# Designing a minibinder for ribonuclease VapC22

This site on ribonuclease VapC22 from Pirellulimonas nuda poses a problem of mixed chemistry. Aromatic and aliphatic side chains lie beside charged groups and exposed backbone, so a binder has to cover greasy surface without leaving buried polar atoms unpaired. All structures and binding outcomes here are computed, and none comes from a measurement.

Target sequence: MTVLRDSHTVFWAMLDDARLSTAARVIINDRDNRCLVSPVSHWEMALKISVNKYEINDDFEAMWEEALSRFDVLPIEPRHTGRLIALPFHHKDPFDRMLVAQALAEGIPLVSADRQLDAYAVERLW

Starting binder sequence: QDIEERFGMSEKEMNQFMLLLLFYAQKSDDNGFLSKEEFEEFEEAASKKFGISPETVIEVLDWLLN

Backbone model:
Amino acid sequence: MTVLRDSHTVFWAMLDDARLSTAARVIINDRDNRCLVSPVSHWEMALKISVNKYEINDDFEAMWEEALSRFDVLPIEPRHTGRLIALPFHHKDPFDRMLVAQALAEGIPLVSADRQLDAYAVERLW
Amino acid sequence: QDIEERFGMSEKEMNQFMLLLLFYAQKSDDNGFLSKEEFEEFEEAASKKFGISPETVIEVLDWLLN
């Protein structure tokens, strides 16, 4: 199956973090699955660093370069932004909401630990 | 929802605010890292587009990113 990862899932998978669920590990490690990464997850970190005036972290850039080299990228397209404009405002996180919009527009599940996303029509896997 | 009461923006305007922020991240010279000048440019554009004060733009941005 083809799935989209939320931002936390990208980083937890790369760090082999214990917060990654057993089901998510099975999905991400199955070679028959296509696990997509959105540039939104990179921009989330970049914008938060910029607002908090933190210095650019070389470890962050290296980690993101590795993610882009290992995983298929789902670019943001007009059908995704169009879906976001019409998305009900069930929670505030704009990066999660863009990821939901992408997943809905593509008709694919979103791998995410965040139960708040169950308010949307997206299929959430965890 | 609190958005209209708290910020004077509709839900659709909040979605458009977020898209404007992502547009600035996408066009950034530093791969999504915004300079102070780019943030000031975004804040001015958002204030004009949504008819809200610069202080309100900063509050919305802080709310969305935190």
């Amino acid at each position: 199956m083809t799935v989209l990862r939320d931002s936390h899932t990208v980083f937890w998978a790369m760090l082999d973090d214990a917060r990654l669920s057993t089901a998510a590990r099975v999905i991400i490690n199955d070679r028959d699955n296509r696990c997509l990464v959105s540039p939104v997850s990179h921009w989330e970190m970049a914008l938060k660093i910029s607002v908090n005036k933190y210095e650019i972290n070389d470890d962050f850039e290296a980690m993101w370069e590795e993610a882009l080299s290992r995983f298929d990228v789902l670019p943001i397209e007009p059908r995704h932004t169009g879906r976001l404009i019409a998305l009900p405002f069930h929670h505030k996180d704009p990066f999660d909401r863009m990821l939901v919009a992408q997943a809905l527009a593509e008709g694919i599940p979103l791998v995410s630990a965040d139960r708040q996303l169950d308010a949307y029509a997206v299929e959430r896997l965890w | 929802q609190d958005i209209e009461e708290r910020f004077g923006m509709s839900e659709k305007e909040m979605n458009q605010f977020m898209l404007l922020l992502l547009f600035y991240a996408q066009k950034s010279d530093d791969n999504g890292f915004l300079s102070k000048e780019e943030f000031e440019e975004f804040e001015e554009a958002a204030s004009k587009k949504f008819g809200i004060s610069p202080e309100t733009v900063i509050e919305v941005l802080d709310w969305l990113l935190n």

The 66-residue binder meets the target mainly through helix 2, the following loop and helix 4. Each variant is made from, and compared with, the incumbent, the best design so far.

## 1. G32->E/F33->A

It is through G32->E/F33->A that the binder's loop is modified, and its predicted affinity falls. Position 32 only grazes the target either way. Binder F33 rests on target A46, I49 and I56, whereas alanine meets I49 and S50. Lost nonpolar surface or lost glycine flexibility could be responsible.

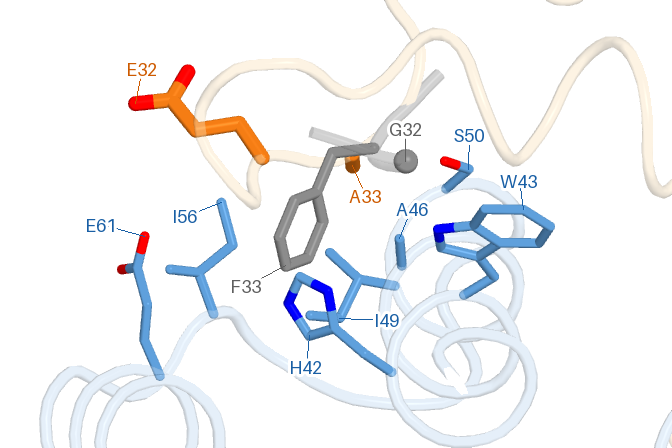
G32->E/F33->A near target H42, A46, I49, S50 and I56, with old side chains gray, new ones orange and target residues blue. Throughout, dashed lines are the polar contacts of just the one model drawn; the discussion ignores those that don't recur across predictions.

## 2. K12->N/N66->Y

Introduce K12->N/N66->Y and what you get is a decline in predicted binding. In the incumbent, helix 2 residue K12 brushes target I85, and terminal N66 brushes target K92. The variant cannot be placed reliably, and such light contacts do not explain the loss.

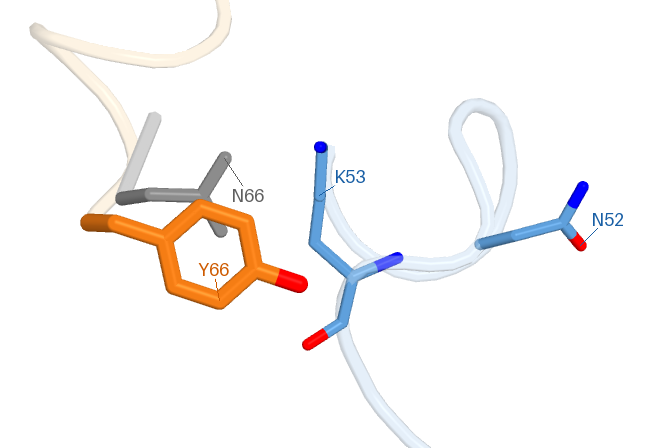
N66->Y beside target N52 and K53.

## 3. E11->K

Predicted affinity after E11->K stands far below that of the incumbent. Binder E11, in helix 2, lies against target F89, while the lysine variant has no dependable pose. The charge reversal may be unfavorable near target R97.

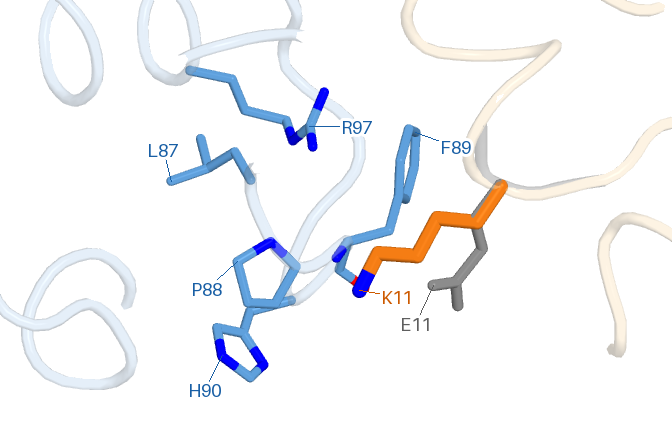
E11->K, laid onto the earlier design's pose, with target F89, H90 and R97.

## 4. F33->V

Note on F33->V: predicted binding stays about the same, and the incumbent is kept. Valine retains the loop's contacts with target A46 and I49 and exchanges I56 for S50. A smaller nonpolar side chain appears sufficient in this background.

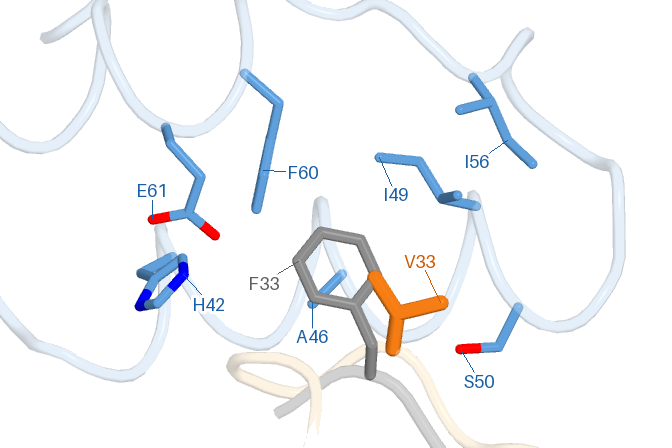
F33->V among target A46, I49, S50 and I56.

## 5. E11->Y/A25->N

For the E11->Y/A25->N variant, the modelled strength of binding shrinks sharply, and no trustworthy pose emerges. In the incumbent's helix 2, E11 meets target F89, and A25 meets target W43 and L47. Asparagine may be costly to bury there, but its effect cannot be separated from losing the glutamate.

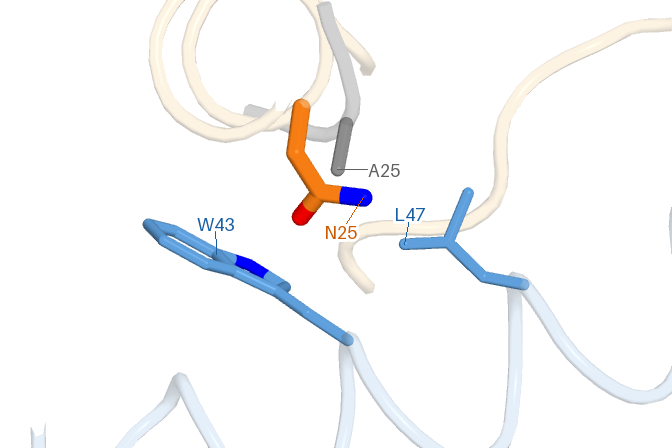
A25->N facing target W43 and L47.

## 6. L22->I

The L22->I variant shows poorer predicted binding. Binder L22 reaches from helix 2 to target F95 and M98, while the variant's placement is uncertain. Isoleucine is similarly greasy but branches next to the backbone, which may suit both the helix and this patch less well.

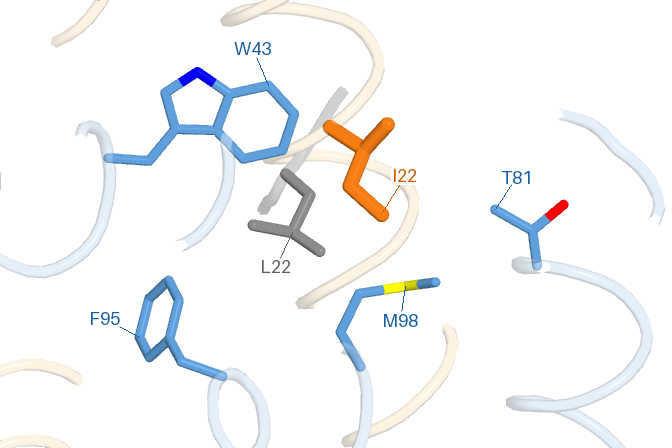
L22->I with target W43, T81, F95 and M98.

## 7. F39->H

With F39->H modifying helix 3, the binder's predicted affinity holds roughly steady. Phenylalanine touches target S50 and V51, and histidine keeps only V51, so this position seems to tolerate a more polar ring. The starting design remains the incumbent.

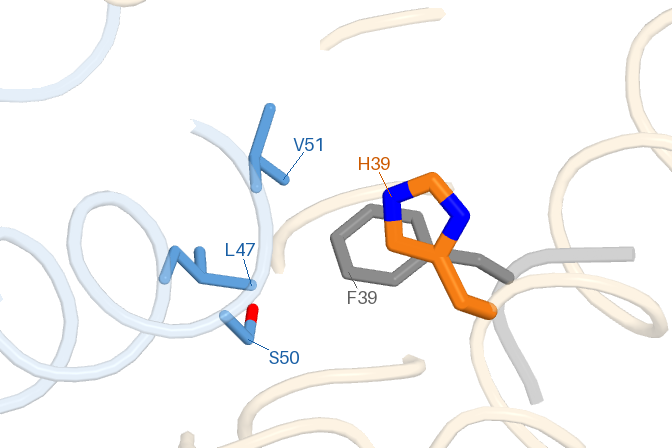
F39->H near target L47, S50 and V51.

## 8. L22->F

Introduce L22->F and the result is an improvement in predicted binding. Phenylalanine keeps leucine's contacts with target F95 and M98 and adds W43 and P94. Its broad ring plausibly fills this aromatic, nonpolar patch more completely. The variant becomes the incumbent.

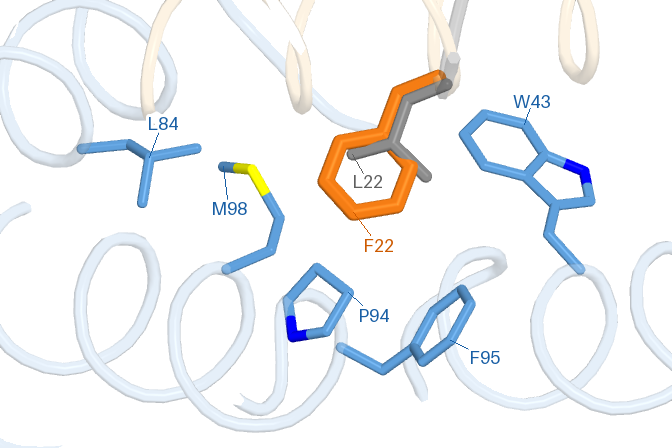
L22->F among target W43, L84, P94, F95 and M98.

## 9. L34->T/L64->E

Computed affinity after L34->T/L64->E stands far below the incumbent's. Binder L34 offers its loop backbone for a hydrogen bond to target S50 and its side chain to target L47. Binder L64, in helix 4, covers target P94. The variant lacks a reliable pose, and either polar replacement could be disrupting nonpolar packing.

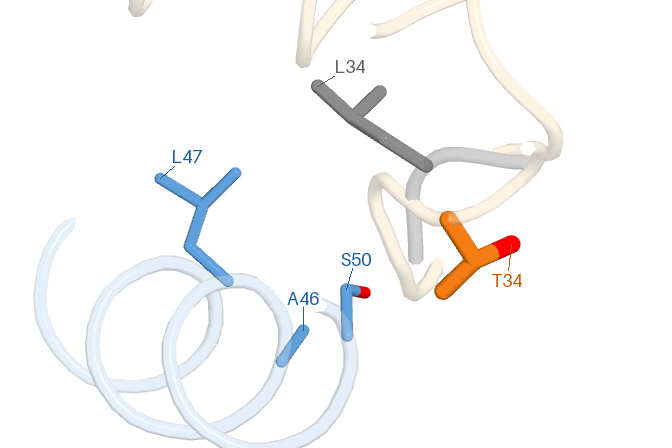
L34->T, laid onto the earlier design's pose, with target A46, L47 and S50.

## 10. Q26->V

Note on Q26->V: predicted binding goes down steeply. Both side chains touch target W43 from helix 2, but in the variant binder F22 loses W43 and binder N15 loses target F89. Valine, branched close to the backbone, may disturb how the helix sits.

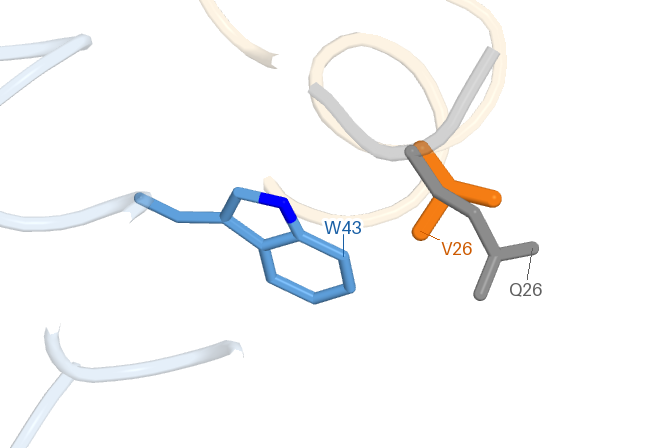
Q26->V beside target W43.

## 11. A25->M/F39->L

For the A25->M/F39->L variant, the predicted strength of binding grows. Methionine keeps alanine's contacts with target W43 and L47 and extends to F95, while leucine preserves those with target S50 and V51. Binder Q26 also gains a hydrogen bond to the backbone of target I76. Methionine's reach may help, though neither mutation is tested alone. Both are carried forward.

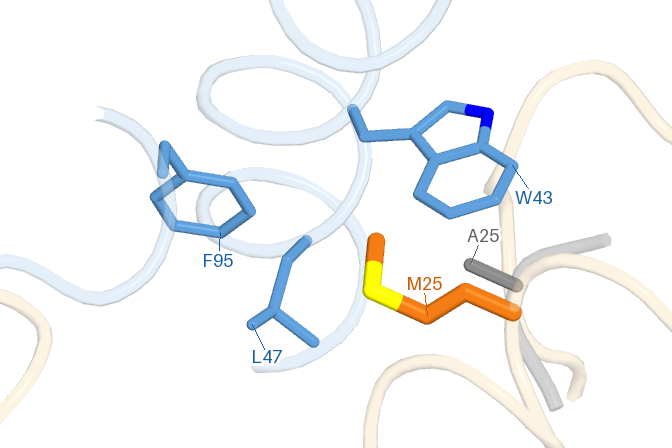
A25->M with target W43, L47 and F95.

## 12. F33->Y

The F33->Y variant shows essentially unchanged predicted binding and is not adopted. Either ring lies against target H42, A46, I49 and E61, and tyrosine adds a hydrogen bond to E61. Binder Q26 meanwhile loses its bond to target I76, which may offset the gain.

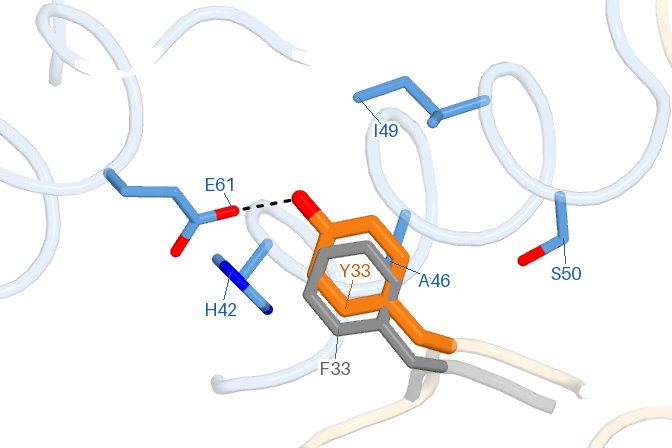
F33->Y near target H42, A46, I49 and E61.

## 13. M18->Q

It is through M18->Q that helix 2 is modified, and predicted affinity rises. Methionine lies against target F89, P94 and R97. Glutamine keeps the P94 contact and hydrogen-bonds to target R97 and the backbone of target K92. Its amide apparently satisfies polar groups that methionine could only cover. This variant becomes the incumbent.

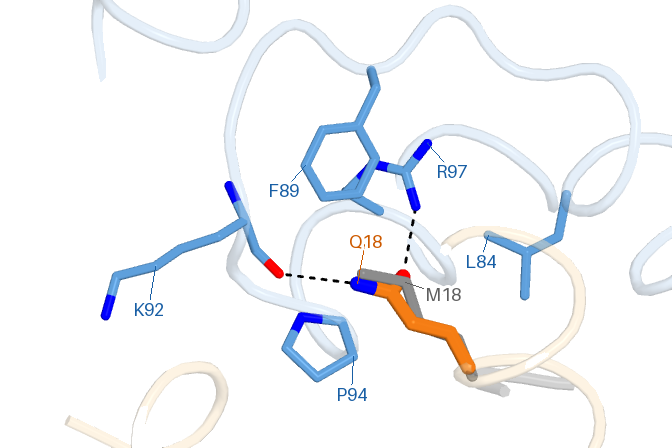
M18->Q among target F89, K92, P94 and R97.

## 14. M25->F

Introduce M25->F and what you get is weaker predicted binding. The ring meets target W43, L47 and F95, just as methionine does, but binder L21 loses target L47 and binder F33 loses target H42. A rigid ring may displace its neighbors where a flexible chain adapts.

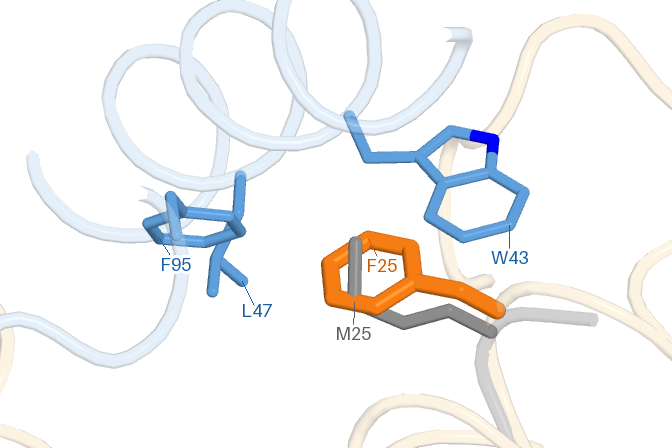
M25->F facing target W43, L47 and F95.

## 15. L19->I/F33->I

Expected affinity after L19->I/F33->I stands far below that of the incumbent. In helix 2, binder I19 keeps target T81 and I85 and adds L84. In the loop, binder I33 keeps target A46 and I49 but loses H42. These modest shifts do not explain so large a drop or show which mutation causes it.

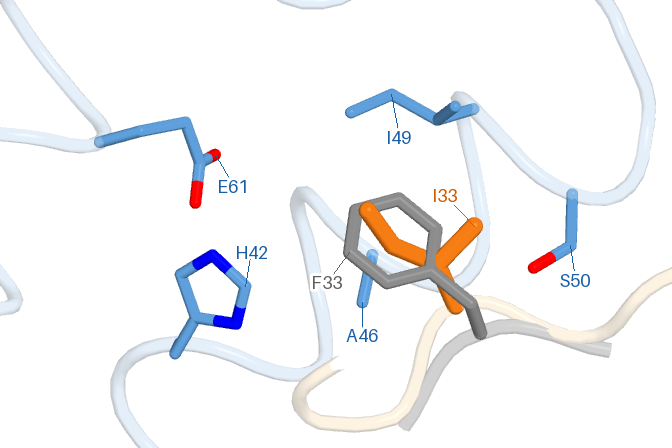
F33->I near target H42, A46 and I49.

## 16. M25->W/L39->V

Note on M25->W/L39->V: modelled binding goes down sharply. Tryptophan retains target W43, L47 and F95, while valine lets go of target S50 and V51. Binder N31 also loses its backbone hydrogen bond to target H42. Excess bulk at position 25, insufficient reach at 39, or both may be at fault.

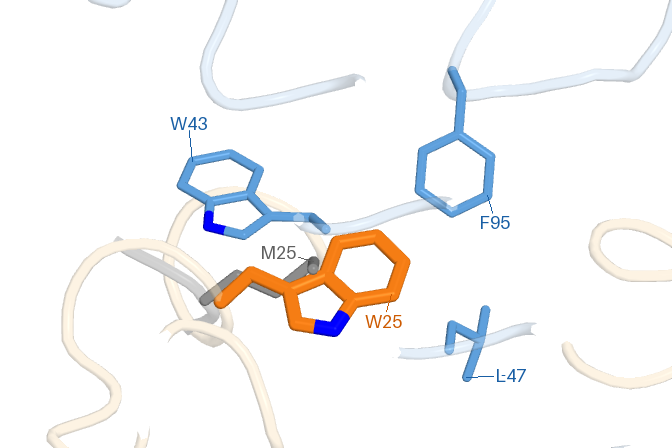
M25->W with target W43, L47 and F95.

## 17. N31->S/G32->W

For the N31->S/G32->W variant, the predicted strength of binding shrinks greatly. Serine lacks the backbone hydrogen bond that binder N31 makes to target H42. Tryptophan presses against target P39, H42 and W43, whereas glycine merely skims the surface. The added packing may come at the cost of the loop's shape.

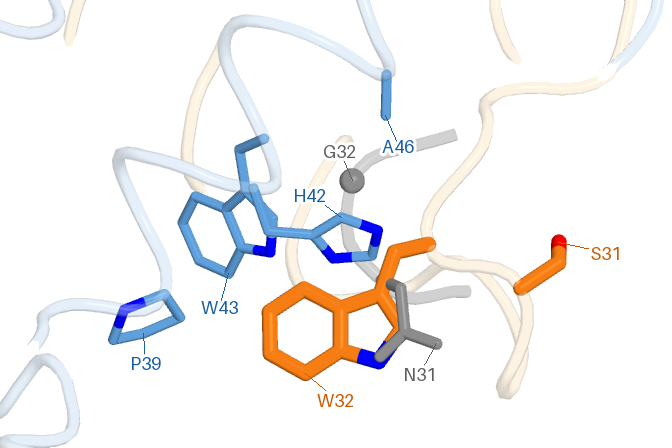
N31->S/G32->W beside target P39, H42, W43 and A46.

## 18. N15->S/F33->I

The N15->S/F33->I variant shows poorer predicted binding. Binder N15, in helix 2, hydrogen-bonds to target R97 and the backbone of target I85 and L87. The shorter serine keeps the R97 bond but not the backbone bonds. Binder I33 again lacks phenylalanine's contact with target H42, so either mutation could contribute.

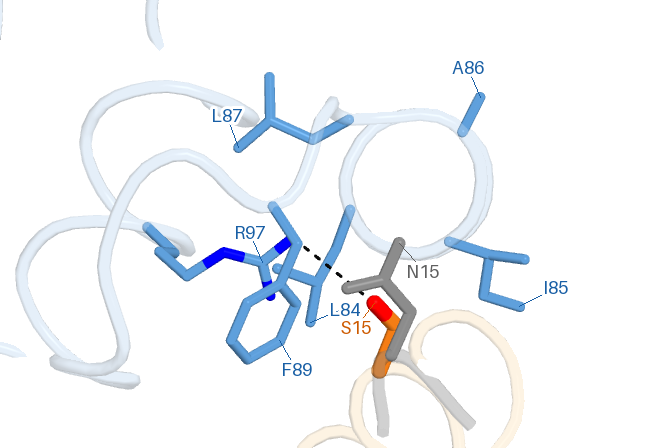
N15->S with target I85, L87, F89 and R97.

## What this target wants from a binder

The best design is variant 13, which carries M18->Q/L22->F/A25->M/F39->L and is predicted to bind far better than the start, with a confidently modelled interface.

Final binder sequence: QDIEERFGMSEKEMNQFQLLLFFYMQKSDDNGFLSKEELEEFEEAASKKFGISPETVIEVLDWLLN

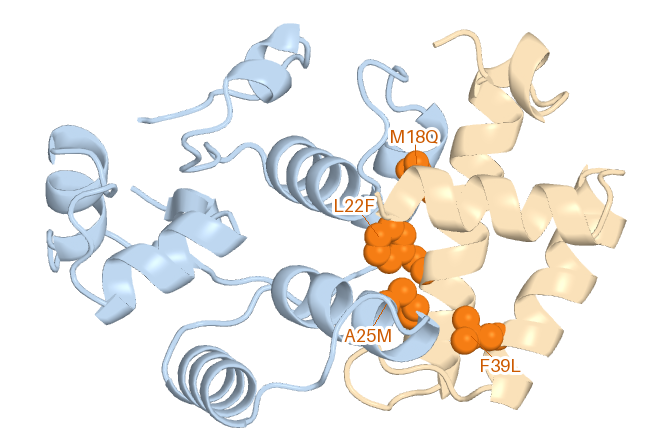
The whole final complex, with the target pale blue, the binder pale orange and side chains that differ from the start as orange spheres.

The predictions favor a helix 2 that matches the site's divided chemistry. On the nonpolar patch around target W43, L47, F95 and M98, they favor an aromatic ring at binder position 22 and flexible methionine at 25, the latter adopted together with leucine at 39. Near target R97 and the neighboring backbone, they favor amides: glutamine at binder position 18 and, less certainly, asparagine at 15. The binder's loop anchors to target H42 and S50 through its backbone, while helix 4 covers target K92, P94 and F95.

Binder position 33 tolerates valine or tyrosine, although both variants containing isoleucine there are predicted to bind less well. The predictions argue against lysine at binder position 11, isoleucine at 22, valine at 26 and bulky rings at 25. Paired mutations also suggest caution about altering binder N31 and G32 or making binder L34 and L64 polar. Added contacts appear to help most when the side chain suits both the shape and the polarity of the surface it meets.